Student: The target is a STAS domain-containing protein from Anaerolineae: MGFEVNWLIPERVIGIEASGTITEADLMWLNDVLYDSMEEQSLHIVYDASAVQKPFLDLERRAQLLPALTDERMGWMVIVNTVSPVLHFLTTSFASKIKRPIAGATNIEEAMATLSHLDATLATSIEDIA

The starting nanobody is: QVQLVESGGGLVQPGRSLRLSCAASGYDIRAKLMAWYRQAPGKQRELVASIFRNGKTHYADSVKGRFTISRDNGKNTVYLQMNSLKPEDTAVYYCNVLTNKYWGQGTQVTVSS

Here is the predicted structure of the unmutated complex.
């Protein structure tokens, strides 16, 4: 129900898993999470909507409720596990509307590789944490 | 190492209050989004309350007006004040940060006559 969030790379890459019905309250909560998660370096997103049953279809209203996604501290958005062409289209259309750089990946592992290529400052992998 | 220890649960009558504590070690809770979750038998874990770095709070609709999340920076502790408890509040309560996918044992709250 709504969003679950996790750091994939602390302070740099946040994973967002969407599920069930996405409401205005869910979007408002996510917006506050995104602002709270921003530091000085760009914050990248890995977004998985594969478990969404009822997406938030009003893209104009979605943009109004997610101003954090237009903040200059936001980086790339990588969409993973795209099993629904409709959900993929809605997500990419939204990203285009707010001019957010976007990429696709099959899974989180591929998404992390993609982000490391797009932003060299992410050279530290999860396996390099010691 | 980050450690979060929940305490303060118990058996109480409906209408009574409990205060849950979440003691943190290994990091400064002022720098983190902190949350309380609960899980009733046979149900999925649900978000109950959040407190953000800037002090803003969010609550599940089922607890608004009855529960208050707060933080004591001097004790590096997050609290959940639970007033006007109802039988449907019966659950294991967990505190957590945004990033943790492994859950501890939590603290049991049982509300019954």

Tutor: All structures and binding outcomes here are computed predictions, not measurements.

Student: Numbering each chain sequentially, is the binder substitution p.Arg53Tyr positive, negative or null for affinity?

Tutor: Strongly negative, by prediction. In CDR2, Arg53 hydrogen-bonds to target Asp36 and forms salt bridges with Asp36 and Glu39. With tyrosine, no reliable pose emerges. A rigid ring may suit this acidic patch less than a flexible, positive side chain.

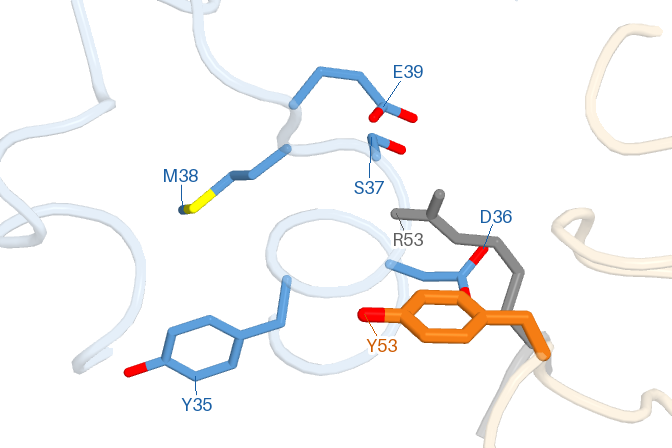
p.Arg53Tyr overlaid on the earlier pose, with the old side chain gray, the new orange, and target residues, including Asp36 and Glu39, blue. The close-ups each come from a single predicted structure, whose polar contacts are dashed; the description keeps to bonds found in a majority of the models.

Student: Suppose p.Lys56His is introduced. What happens to binding?

Tutor: It is predicted to improve. This CDR2 position trades a salt bridge with target Asp32 for a hydrogen bond, still resting against it, and binder His58 gains contact with target Met28. The compact ring may fit better. This candidate becomes the baseline.

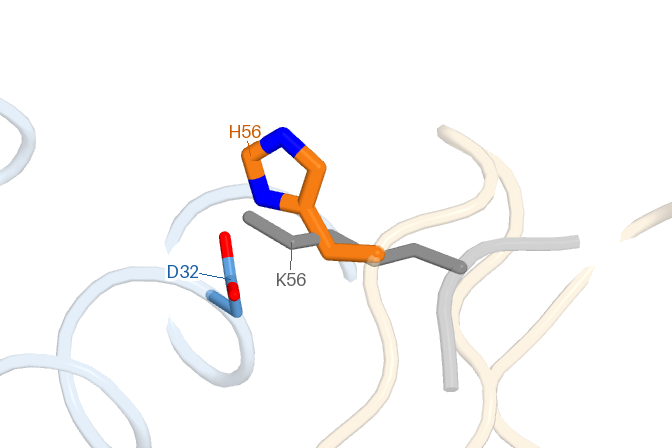
p.Lys56His beside target Asp32.

Student: What is expected of p.Leu98Asp with p.Thr99Phe?

Tutor: A large predicted improvement. In CDR3, Leu98 lies against target Val5 and Val33, and Thr99 against Trp7. Afterwards, Asp98 hydrogen-bonds to Trp7, while Phe99 covers Val5, Trp7, Ile14 and Val33. The ring plausibly fills a hydrophobic patch, though the credit belongs to the pair. Both carry forward.

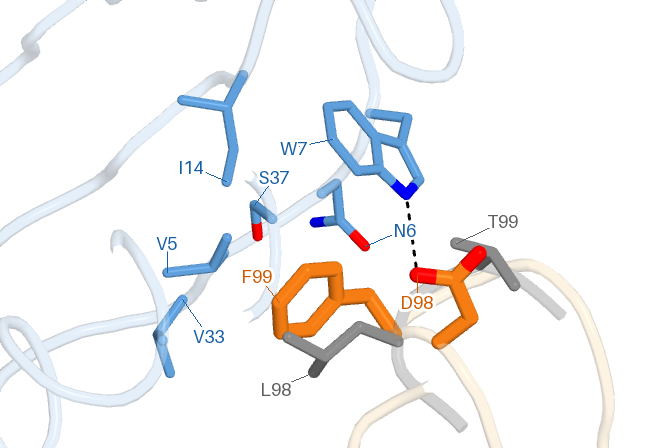
p.Leu98Asp and p.Thr99Phe near target Val5, Trp7, Ile14 and Val33, with the old binder overlaid on the new pose.

Student: How would you rate p.His58Phe?

Tutor: Strongly negative in the model. Phenylalanine keeps this CDR2 position's contact with target Trp29 and adds Met1, but binder His56 stops packing against Asp32, and Phe99 leaves Ile14. The site may prefer a ring with a polar group.

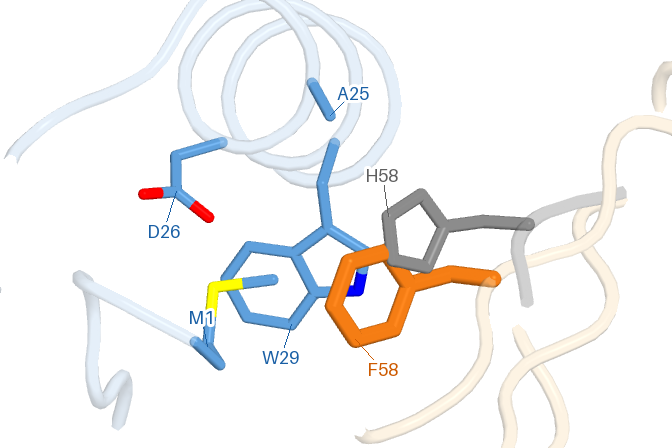
p.His58Phe near target Met1 and Trp29.

Student: What would p.Phe52Asp do?

Tutor: Predicted binding weakens sharply. Phe52, in CDR2, lies across the target helix at Trp29, Asp32, Val33 and Asp36. The candidate has no dependable pose, perhaps because it removes that packing and brings negative charge toward the target's aspartates.

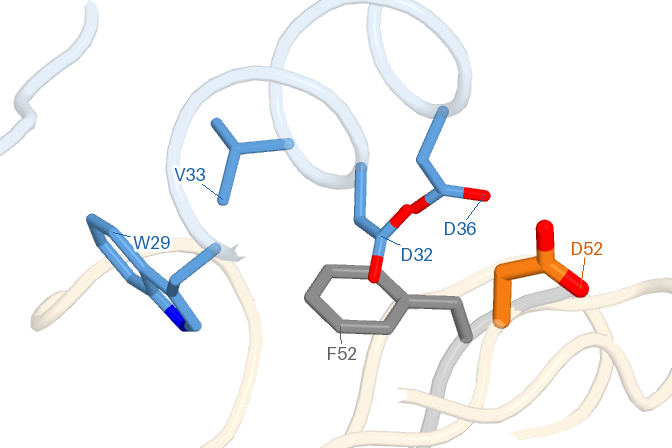
p.Phe52Asp with target Trp29, Asp32, Val33 and Asp36.

Student: How does p.Phe99Ser compare with the baseline?

Tutor: Its computed binding is greatly impaired. Serine only grazes target Val5 and Trp7, and no longer reaches Ile14 or Val33. Changed alone, this position shows the ring matters, presumably by burying nonpolar surface.

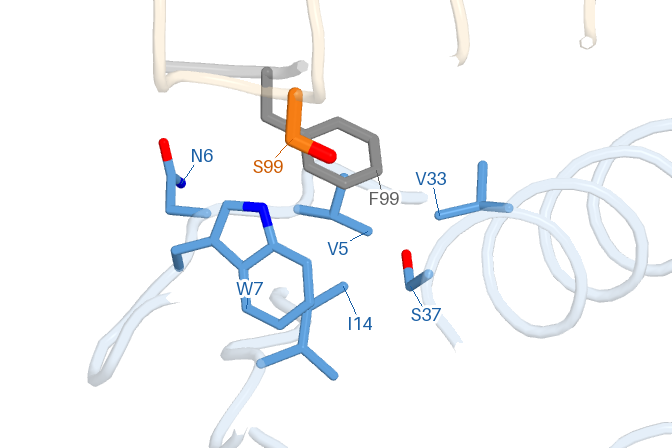
p.Phe99Ser facing target Val5, Trp7, Ile14 and Val33.

Student: Positive, negative or null for p.His56Lys with p.Phe99Trp?

Tutor: Heavily negative, the prediction says. Lys56 swaps histidine's hydrogen bond and packing for the earlier salt bridge with target Asp32. Trp99 keeps Val5, Trp7 and Val33 but misses Ile14. Tryptophan may be too bulky, but undoing an earlier gain could also contribute.

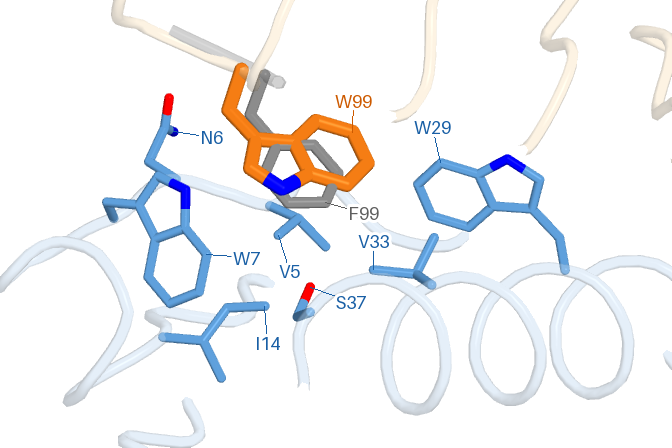
p.Phe99Trp among target Val5, Trp7, Ile14 and Val33.

Student: Suppose we introduce p.His58Tyr?

Tutor: Little change is expected, so the baseline stays. Tyrosine keeps target Trp29 and adds Met1; binder Leu33 gains contact with Asp36, while Phe99 loses Ile14. Phenylalanine makes the same contacts at 58 yet fares far worse, so the hydroxyl may help, though the contacts don't show how.

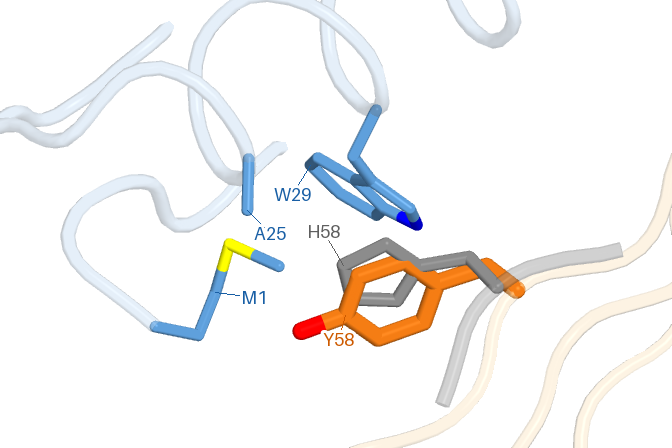
p.His58Tyr near target Met1 and Trp29.

Student: What is the outlook for p.Asn100Leu?

Tutor: Much poorer predicted binding. Asn100, in CDR3, rests on target Asn6 and hydrogen-bonds to Trp7's backbone. Leucine merely brushes Val5 and Asn6. Binder Leu33 gains Asp36, but hydrogen bonds from Asp98 to Trp7 and from Arg53 to Met38's backbone disappear. The amide seems to anchor the loop to this strand.

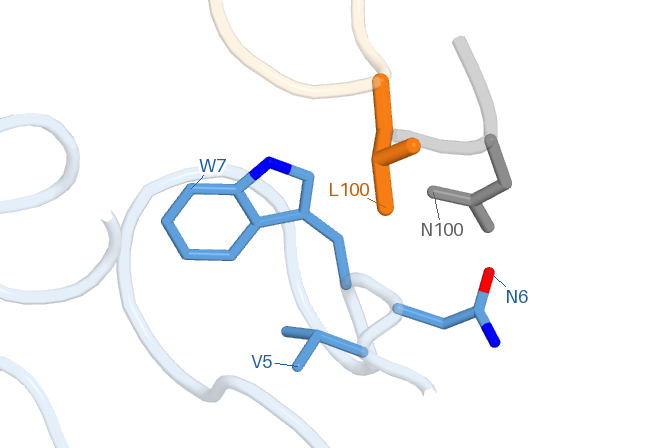
p.Asn100Leu beside target Val5, Asn6 and Trp7.

Student: Your rating for p.Lys32Thr with p.Phe52Tyr?

Tutor: Strongly negative, as modelled, with no trustworthy pose. Threonine cannot keep the salt bridge from Lys32, in CDR1, to target Glu39, and tyrosine's hydroxyl might crowd the helix that Phe52 covers. Either could be responsible.

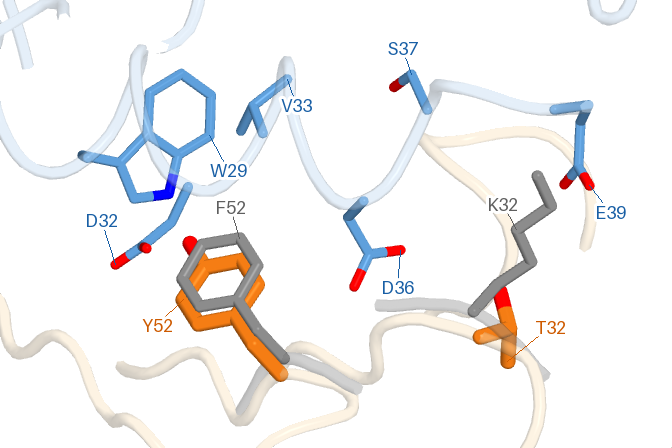
p.Lys32Thr and p.Phe52Tyr overlaid on the earlier pose, near target Trp29, Asp32, Asp36 and Glu39.

Student: What happens with p.Phe52His and p.Asp98Ala?

Tutor: Binding is expected to fall steeply, and the pose is uncertain. Histidine offers the target helix a smaller, more polar ring, and alanine cannot make Asp98's side-chain hydrogen bond to target Trp7. Their effects can't be separated.

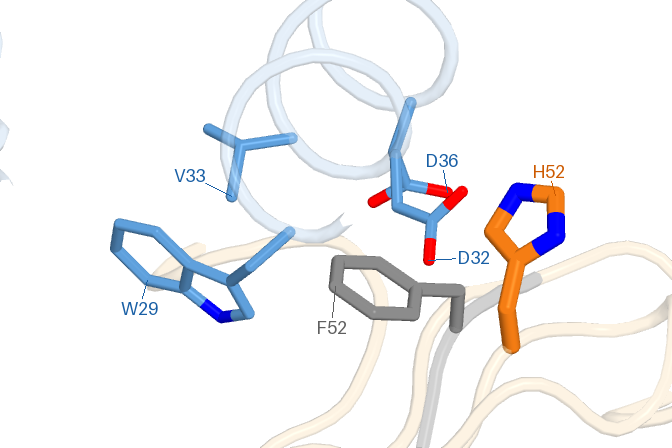
p.Phe52His with target Trp29, Asp32, Val33 and Asp36.

Student: How does p.Lys101Thr compare?

Tutor: Predicted binding improves. Either residue at this CDR3 position only skims target Trp7, so direct contact doesn't explain it. Binder Phe99 gains Trp29 while leaving Trp7 and Ile14, suggesting that the loop settles differently. This becomes the baseline.

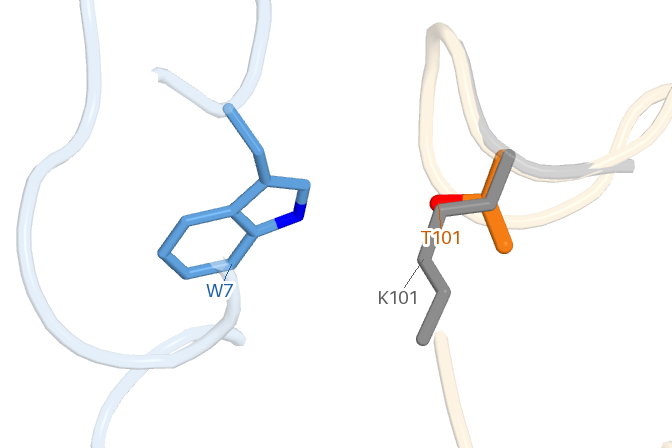
p.Lys101Thr beside target Trp7.

Student: How do you rate p.Phe52Leu with p.Asn100Gly?

Tutor: Very negative in the prediction, with no convincing pose. Leucine lacks the flat face Phe52 presents to the target helix, and glycine removes the side chain lying against target Asn6, possibly loosening CDR3. Both may contribute.

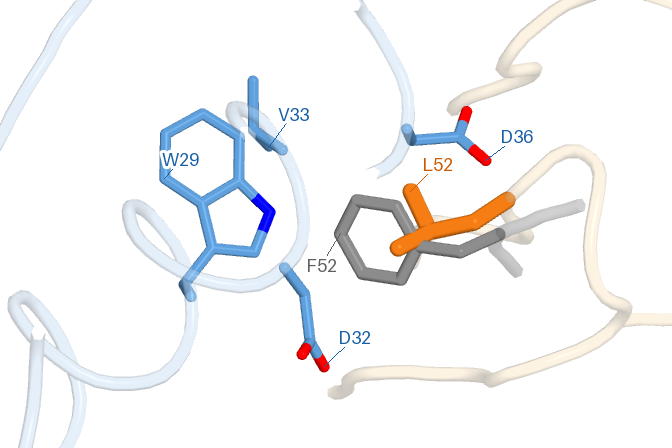
p.Phe52Leu with target Trp29, Asp32, Val33 and Asp36.

Student: What if p.Arg53Lys is introduced?

Tutor: Modelled binding hardly changes, and arginine stays. Lysine retains packing and backbone hydrogen bonding with target Asp36, but loses the salt bridges to Asp36 and Glu39 and the bond to Met38. Those therefore look dispensable; a long, flexible, positive side chain may suffice.

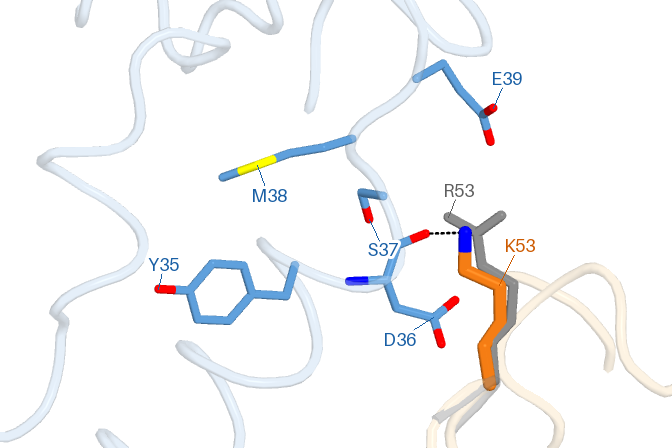
p.Arg53Lys near target Asp36, Met38 and Glu39.

Student: What is expected from p.Leu33Gln with p.Phe52Trp?

Tutor: Severely impaired binding is predicted, without a credible pose. Leu33, in CDR1, bonds through its backbone to target Asp36, which glutamine could in principle also do. Its polarity or tryptophan's bulk against the helix might be the problem.

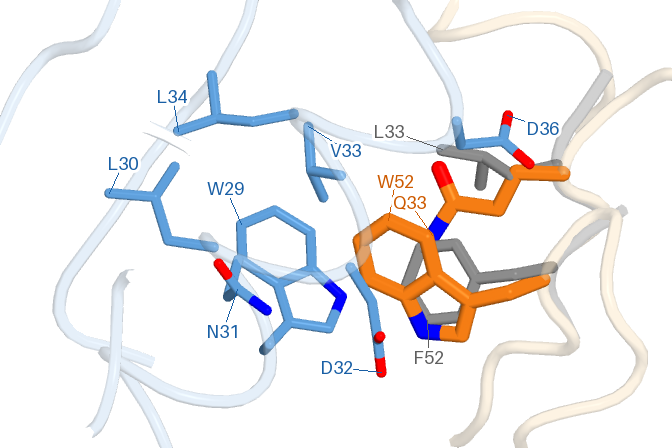
p.Leu33Gln and p.Phe52Trp overlaid on the earlier pose, near target Trp29, Asp32, Val33 and Asp36.

Student: And p.His58Tyr on the present baseline: positive, negative or null?

Tutor: Null, by prediction. Tyrosine again keeps target Trp29 and adds Met1, apparently to no advantage. Histidine stays.

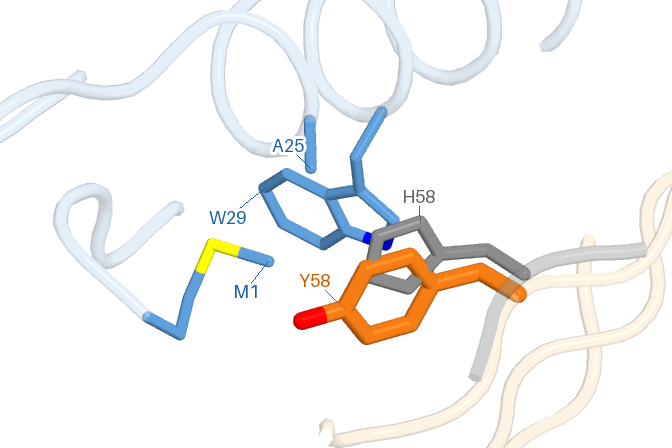
p.His58Tyr with target Met1, Ala25 and Trp29.

Student: Which design comes out best?

Tutor: The one carrying p.Lys56His, p.Leu98Asp, p.Thr99Phe and p.Lys101Thr, with a confidently modelled interface and far better predicted binding than the start: QVQLVESGGGLVQPGRSLRLSCAASGYDIRAKLMAWYRQAPGKQRELVASIFRNGHTHYADSVKGRFTISRDNGKNTVYLQMNSLKPEDTAVYYCNVDFNTYWGQGTQVTVSS

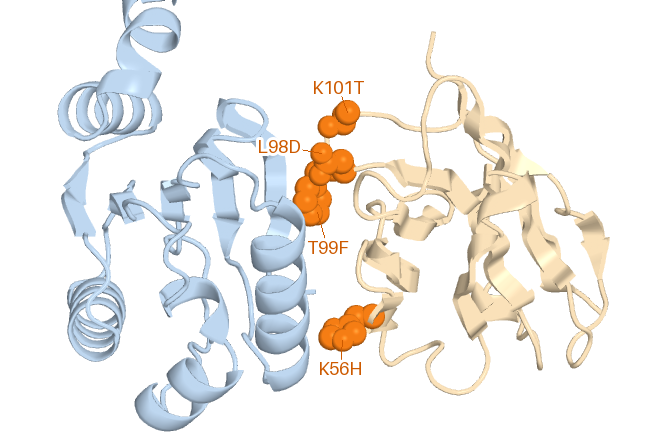
The final complex, target pale blue and binder pale orange, with side chains that differ from the start as orange spheres.

Student: What does this target want from a binder?

Tutor: The predictions favor phenylalanine at binder position 52, across the target helix, and at 99, against target Val5, Trp29 and Val33. Around these they favor polar partners: His56 for target Asp32, Asp98 for Trp7, and Asn100 for Trp7's backbone. Position 53 takes arginine or lysine beside Asp36, 58 takes histidine or tyrosine against Trp29, and 101 does better with threonine than lysine. Binder Lys32 pairs with Glu39, and Leu47 and Ser50 meet Trp29, though none is tested alone.

They disfavor tyrosine at 53, phenylalanine at 58, serine at 99 and leucine at 100. Every candidate replacing Phe52 also fares far worse, although only aspartate is tried by itself.